Interviewer: The target is a MerR family transcriptional regulator from Lactococcus: MYKISEVAKQTGLTTATLRYYEQIGLLQTKRKTNHYREFDDSDLDWLRFIENMKKTGMKLSEIKYFSDLKQLGAKSRQKRLELLEEQKVELIERIKEIEQSLNFLEEAKVLTKNC

The starting design is a 72-residue minibinder: SKEEIKEQEEIIKDTYQLRKEIFKELKEKEAENKGDPERAEYFRKLLNEAKKFFKGLLKEEKEELAELKRKS

Where do they meet?

Designer: Two binder helices lie across a mostly helical site. One target patch runs from Thr14 to Ile24 and includes Arg19 and Tyr20; the other runs from Lys59 to Asp68. Every structure and change in binding here is predicted, not measured.

Interviewer: The first trial changes the binder with Leu46→Tyr. Good idea or bad idea?

Designer: Bad idea; predicted binding drops sharply. Leu46, on the binder's second helix, rests against target Ile24. With tyrosine, no reliable complex emerges, perhaps because the ring needs too much room.

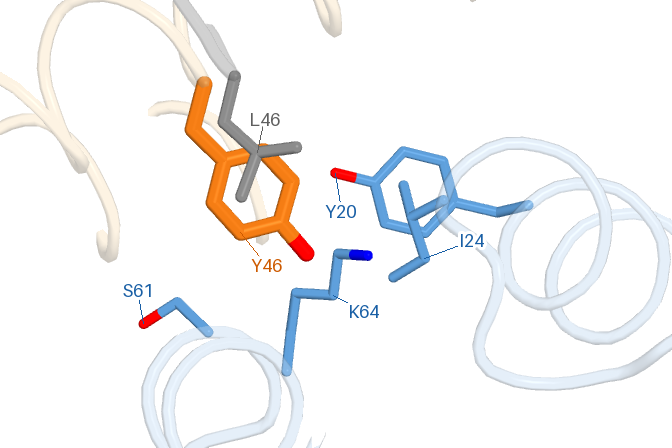
Leu46→Tyr near target Tyr20, Ile24, Ser61 and Lys64, with the old side chain gray, the new one orange and target residues blue. Each close-up shows one of several predicted models, with close polar atoms joined by dashes; the text follows the consensus of the predictions, so the two can differ.

Interviewer: Does Thr15→Trp bind more tightly than the working design?

Designer: No, predicted binding is weaker. Thr15, on the first helix, only grazes target Ala16. Tryptophan reaches Ala16 and Arg19, and binder Glu61 gains a salt bridge to Arg19. But binder Asp14, Leu18 and Phe53 lose touch with target Thr14, Thr17 and Arg19, respectively, so the bulk seems to disturb its neighbours.

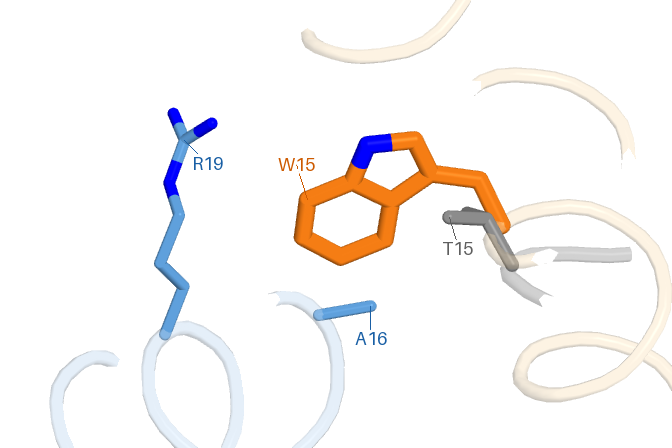
Thr15→Trp beside target Ala16 and Arg19.

Interviewer: True or false: Ile22→Ala makes it a weaker binder.

Designer: True, it is predicted to weaken. Ile22, on the first helix, leans on target Tyr20. The alanine variant has no dependable placement, and a methyl group is probably too small to cover that ring.

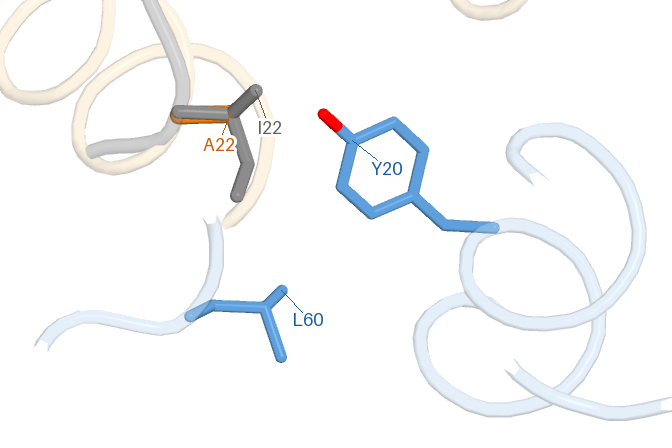
Ile22→Ala near target Tyr20 and Leu60.

Interviewer: What is the net effect of Phe53→Glu?

Designer: A net loss in computed binding. From the second helix, Phe53 spans target Arg19, Tyr20 and Gln23. Glutamate keeps only Gln23, and binder Glu60 loses its salt bridge to Arg19. Even near an arginine, negative charge appears a poor substitute for a broad aromatic face.

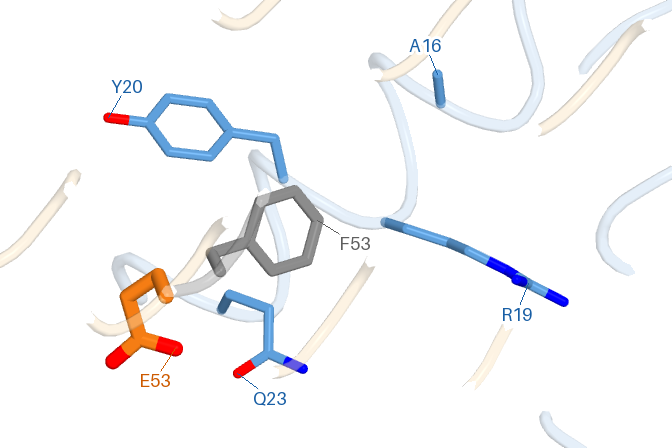
Phe53→Glu with target Ala16, Arg19, Tyr20 and Gln23.

Interviewer: Can I order Leu18→Glu without worrying about losing binding?

Designer: No, expect a large drop. Leu18, on the first helix, covers target Ala16 and Thr17. Glutamate leaves the binding arrangement uncertain, plausibly because burying a charge against these small, uncharged residues is costly.

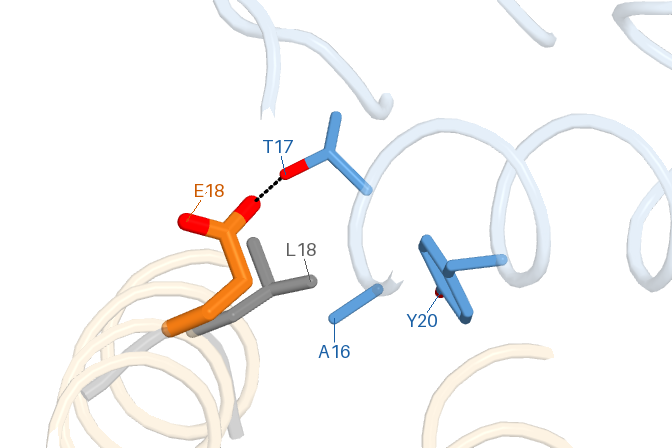
Leu18→Glu near target Ala16, Thr17 and Tyr20.

Interviewer: Glu25→Tyr: good idea or bad?

Designer: Bad; predicted affinity falls steeply. Glu25, on the first helix, lies against target Lys59 and hydrogen-bonds to the backbone of Leu60 and Ser61, as well as the Ser61 side chain. Tyrosine gives no convincing complex. A bulky ring probably cannot replace a carboxylate accepting those bonds.

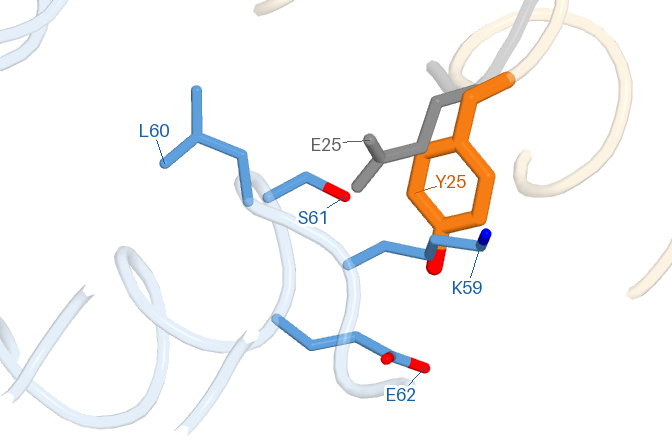
Glu25→Tyr beside target Lys59, Leu60, Ser61 and Glu62.

Interviewer: Does the pair Glu25→Tyr/Tyr42→Ile bind more tightly than the working design?

Designer: No, it is modelled as far weaker, again without a reliable placement. Tyr42, on the second helix, touches target Tyr65 and hydrogen-bonds to Asp68, a bond isoleucine's side chain cannot make. Tyr25 alone already causes a large predicted loss, so Ile42's own effect is unclear.

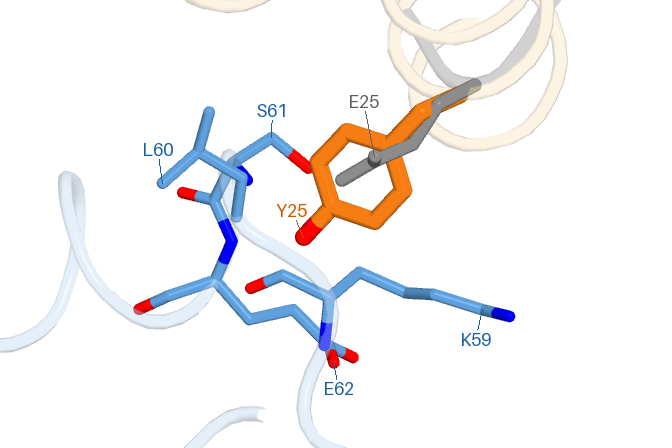
Glu25→Tyr, with the variant laid onto the earlier design's pose, near target Lys59, Leu60, Ser61 and Glu62.

Interviewer: True or false: Leu46→Ile weakens binding.

Designer: True, according to the prediction. Isoleucine gives up leucine's contact with target Ile24 and merely brushes Tyr20. Both are hydrophobic and the same size, so together with the tyrosine trial this suggests that shape matters here.

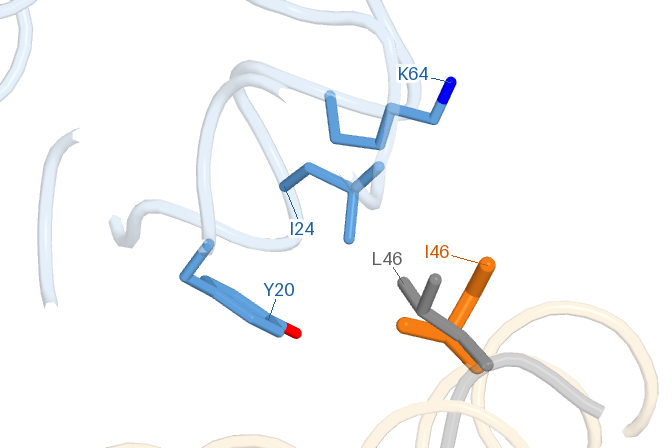
Leu46→Ile near target Tyr20, Ile24 and Lys64.

Interviewer: What is the net effect of Ser72→Asn?

Designer: Essentially none is predicted. This is the binder's C-terminal residue, and neither side chain makes lasting contact with the target. Binder Leu57 picks up target Arg19 without evident benefit, and the working design keeps serine.

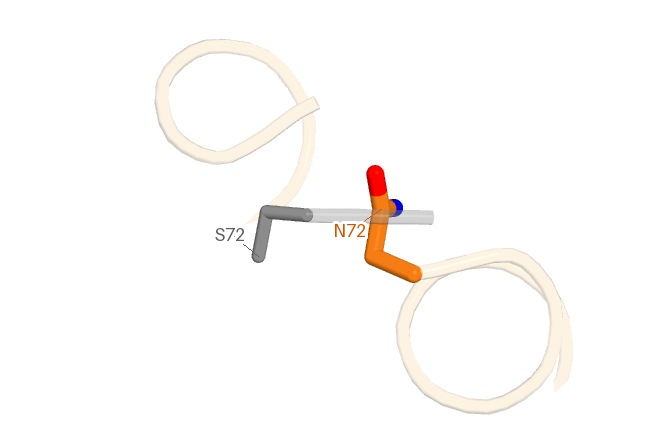
Ser72→Asn, with no target residue close enough to draw.

Interviewer: Can I order Leu18→Tyr/Leu57→Phe without losing binding?

Designer: No, predicted binding drops. Tyr18 keeps target Thr17 but trades Ala16 for Tyr20. On the second helix, Phe57 retains leucine's contact with Ala16 and adds Arg19, while binder Asp14 loses target Thr14. The rings may crowd this end of the site, though neither can be singled out.

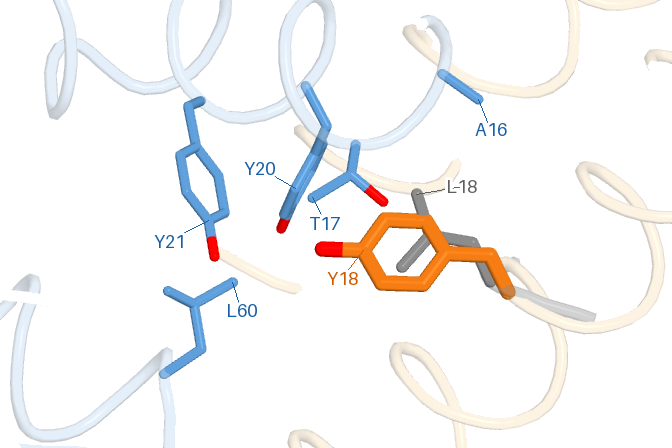
Leu18→Tyr among target Ala16, Thr17, Tyr20, Tyr21 and Leu60.

Interviewer: Phe43→Thr/Phe54→Leu: good idea or bad?

Designer: Bad; computed affinity falls. These second-helix rings touch target Ser61 and Tyr20, respectively, and neither smaller replacement holds a steady contact. New contacts elsewhere, including binder Tyr42 with target Lys64, apparently fail to compensate. Either mutation or both could be responsible.

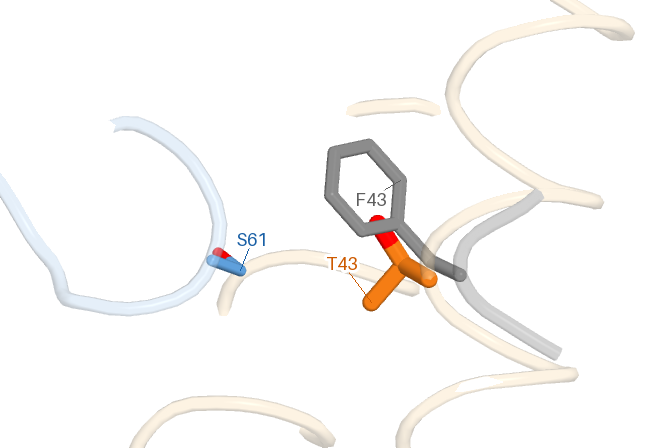
Phe43→Thr beside target Ser61.

Interviewer: Does Glu25→Val/Phe53→Leu bind more tightly than the working design?

Designer: No, predicted binding is much weaker, and the complex is too uncertain to read contacts from. Valine's side chain cannot hydrogen-bond to target Leu60 or Ser61, and leucine offers Tyr20 no aromatic face. This trial cannot separate those costs.

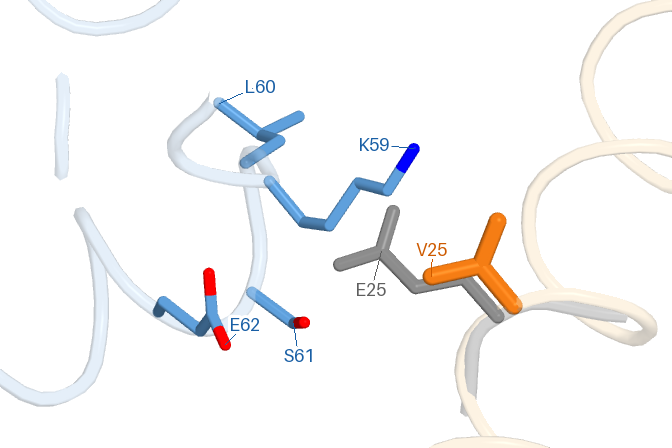
Glu25→Val near target Lys59, Leu60, Ser61 and Glu62.

Interviewer: True or false: Ala50→Gln makes it a weaker binder.

Designer: True, and the predicted loss is large. Ala50, on the second helix, sits directly against target Tyr20. Glutamine yields no trustworthy arrangement, which suggests there is little room beyond a methyl group.

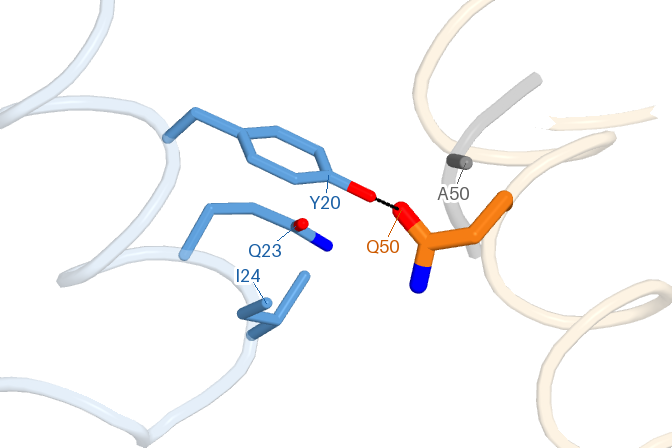
Ala50→Gln near target Tyr20, Gln23 and Ile24.

Interviewer: What is the net effect of Glu25→Asp?

Designer: A net gain in predicted binding, so Asp25 enters the working design. It keeps the contact with target Lys59 and the hydrogen bonds to Ser61's backbone and side chain, but drops the bond to Leu60. Meanwhile binder Leu57 gains target Arg19, and binder Lys29 loses target Lys59. The shorter, less flexible carboxylate may hold Ser61 at less cost, though the contacts alone don't establish that.

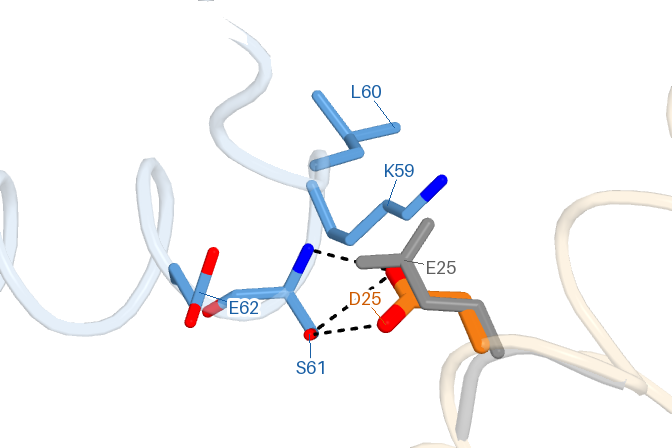
Glu25→Asp beside target Lys59, Leu60, Ser61 and Glu62.

Interviewer: Can I order Phe53→Leu on that background without losing binding?

Designer: No, binding is expected to drop. Leucine keeps target Gln23 and reaches Ile24 but abandons Arg19 and Tyr20, while binder Leu57 loses target Ala16. Hydrophobicity alone seems insufficient without the ring's breadth.

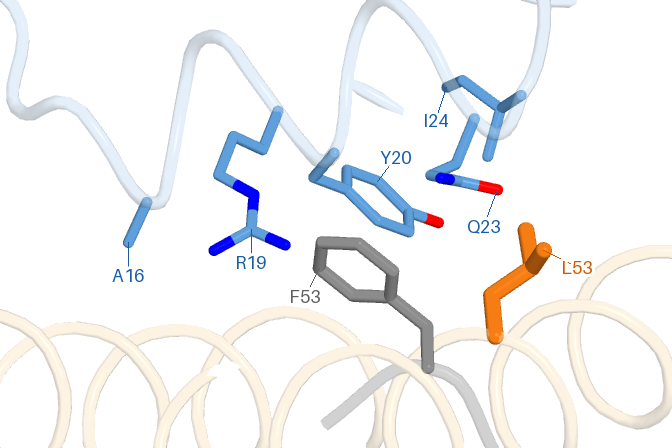
Phe53→Leu with target Ala16, Arg19, Tyr20, Gln23 and Ile24.

Interviewer: Lys29→Gln/Phe43→Tyr: good idea or bad?

Designer: Good idea; predicted affinity rises, and both join Asp25 in the working design. Gln29, on the first helix, still touches target Glu62 but lacks lysine's salt bridge. Tyr43 meets target Ser61 as phenylalanine does. Removing a positive charge near target Lys59 might help, but the contacts don't explain the gain, and neither mutation can claim it alone.

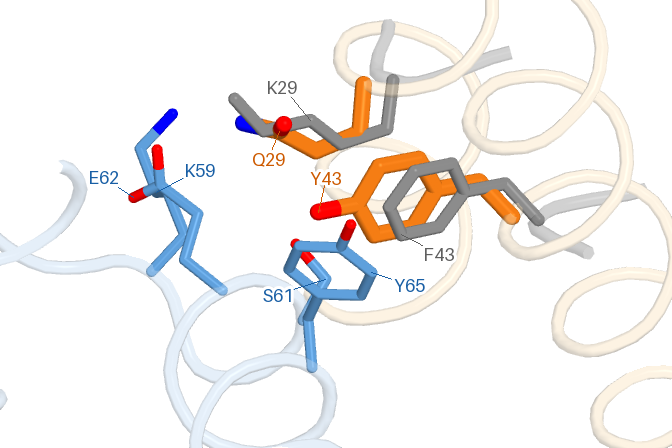
Lys29→Gln/Phe43→Tyr near target Lys59, Ser61, Glu62 and Tyr65.

Interviewer: Does Ala50→Leu/Phe53→Leu bind more tightly than this working design?

Designer: No, it is predicted to bind far less tightly. The binder shifts: Leu50 meets target Ile24 instead of Tyr20, and Leu53 retains only Gln23. Binder Arg39 gains salt bridges to target Glu62 and Glu86, but binder Asp14 and Leu18 leave target Thr14, Ala16 and Thr17. Leu53 alone costs less on the earlier background, hinting that bulk at position 50 adds to the loss.

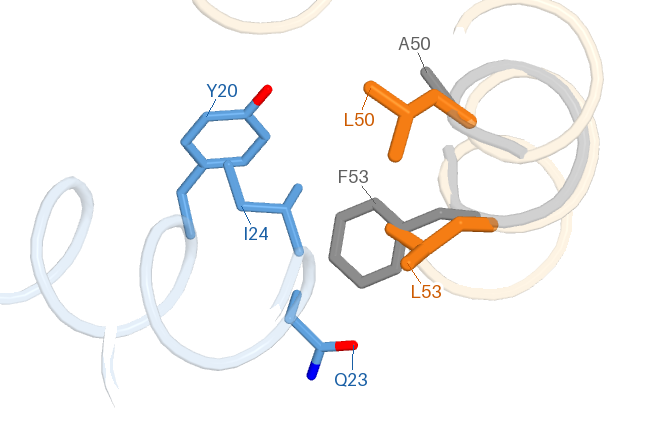
Ala50→Leu/Phe53→Leu near target Tyr20, Gln23 and Ile24, with the old binder laid onto the new pose.

Interviewer: True or false: Tyr42→Glu/Phe53→Asp weakens binding.

Designer: True, by a wide predicted margin. In the working design, Tyr42 touches target Tyr65 and hydrogen-bonds to Asp68 and the backbone of Lys64 and Tyr65. Glu42 holds none of these, perhaps repelled by Asp68. Asp53 keeps only target Gln23, and binder Asp25 loses its bond to the Ser61 backbone. Both target patches are disturbed, but each mutation's share is unknown.

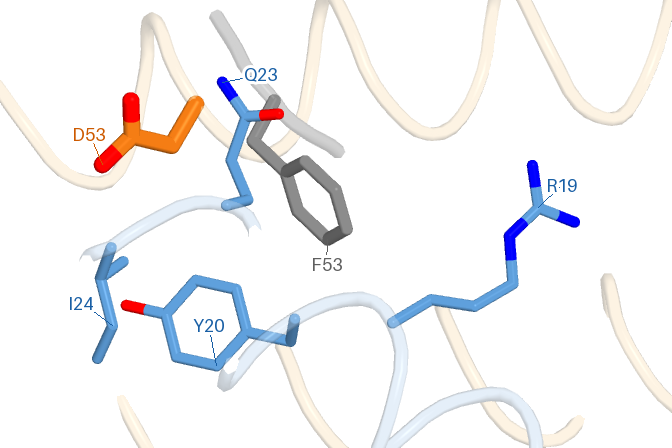
Phe53→Asp beside target Arg19, Tyr20, Gln23 and Ile24.

Interviewer: Which design comes out best overall?

Designer: The one carrying Glu25→Asp/Lys29→Gln/Phe43→Tyr. Its interface is confidently modelled, and its predicted binding is far better than the starting design's.

Its sequence is: SKEEIKEQEEIIKDTYQLRKEIFKDLKEQEAENKGDPERAEYYRKLLNEAKKFFKGLLKEEKEELAELKRKS

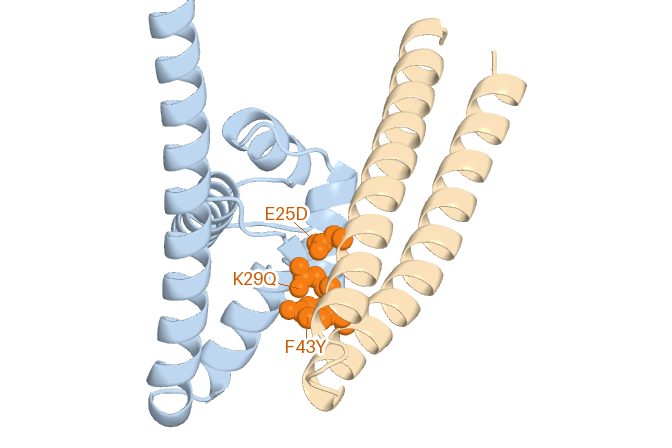
The final complex, with the target pale blue, the binder pale orange and side chains that differ from the start as orange spheres.

Interviewer: So what does this target want from a binder?

Designer: Around target Tyr20, the predictions favor a closely fitted hydrophobic surface: binder Ile22, a small Ala50, and an aromatic Phe53 that also spans target Arg19 and Gln23. They favor leucine at binder position 18, over target Ala16 and Thr17, and leucine rather than isoleucine or tyrosine at 46. Binder Phe54 and Leu57 extend that surface, though they change only in paired trials.

At the other patch, they favor a carboxylate at binder position 25, preferably aspartate, hydrogen-bonding to target Ser61. Paired trials also support Gln29 with Tyr43, and, more tentatively, keeping Tyr42 for its bond to target Asp68.

They argue against negative charge at binder positions 18 and 53, shrinking Ile22, and added bulk at 15, 25, 46 or 50. New contacts with target Arg19 appear in both stronger and weaker predicted binders, so an extra contact is no reason to sacrifice the surrounding fit.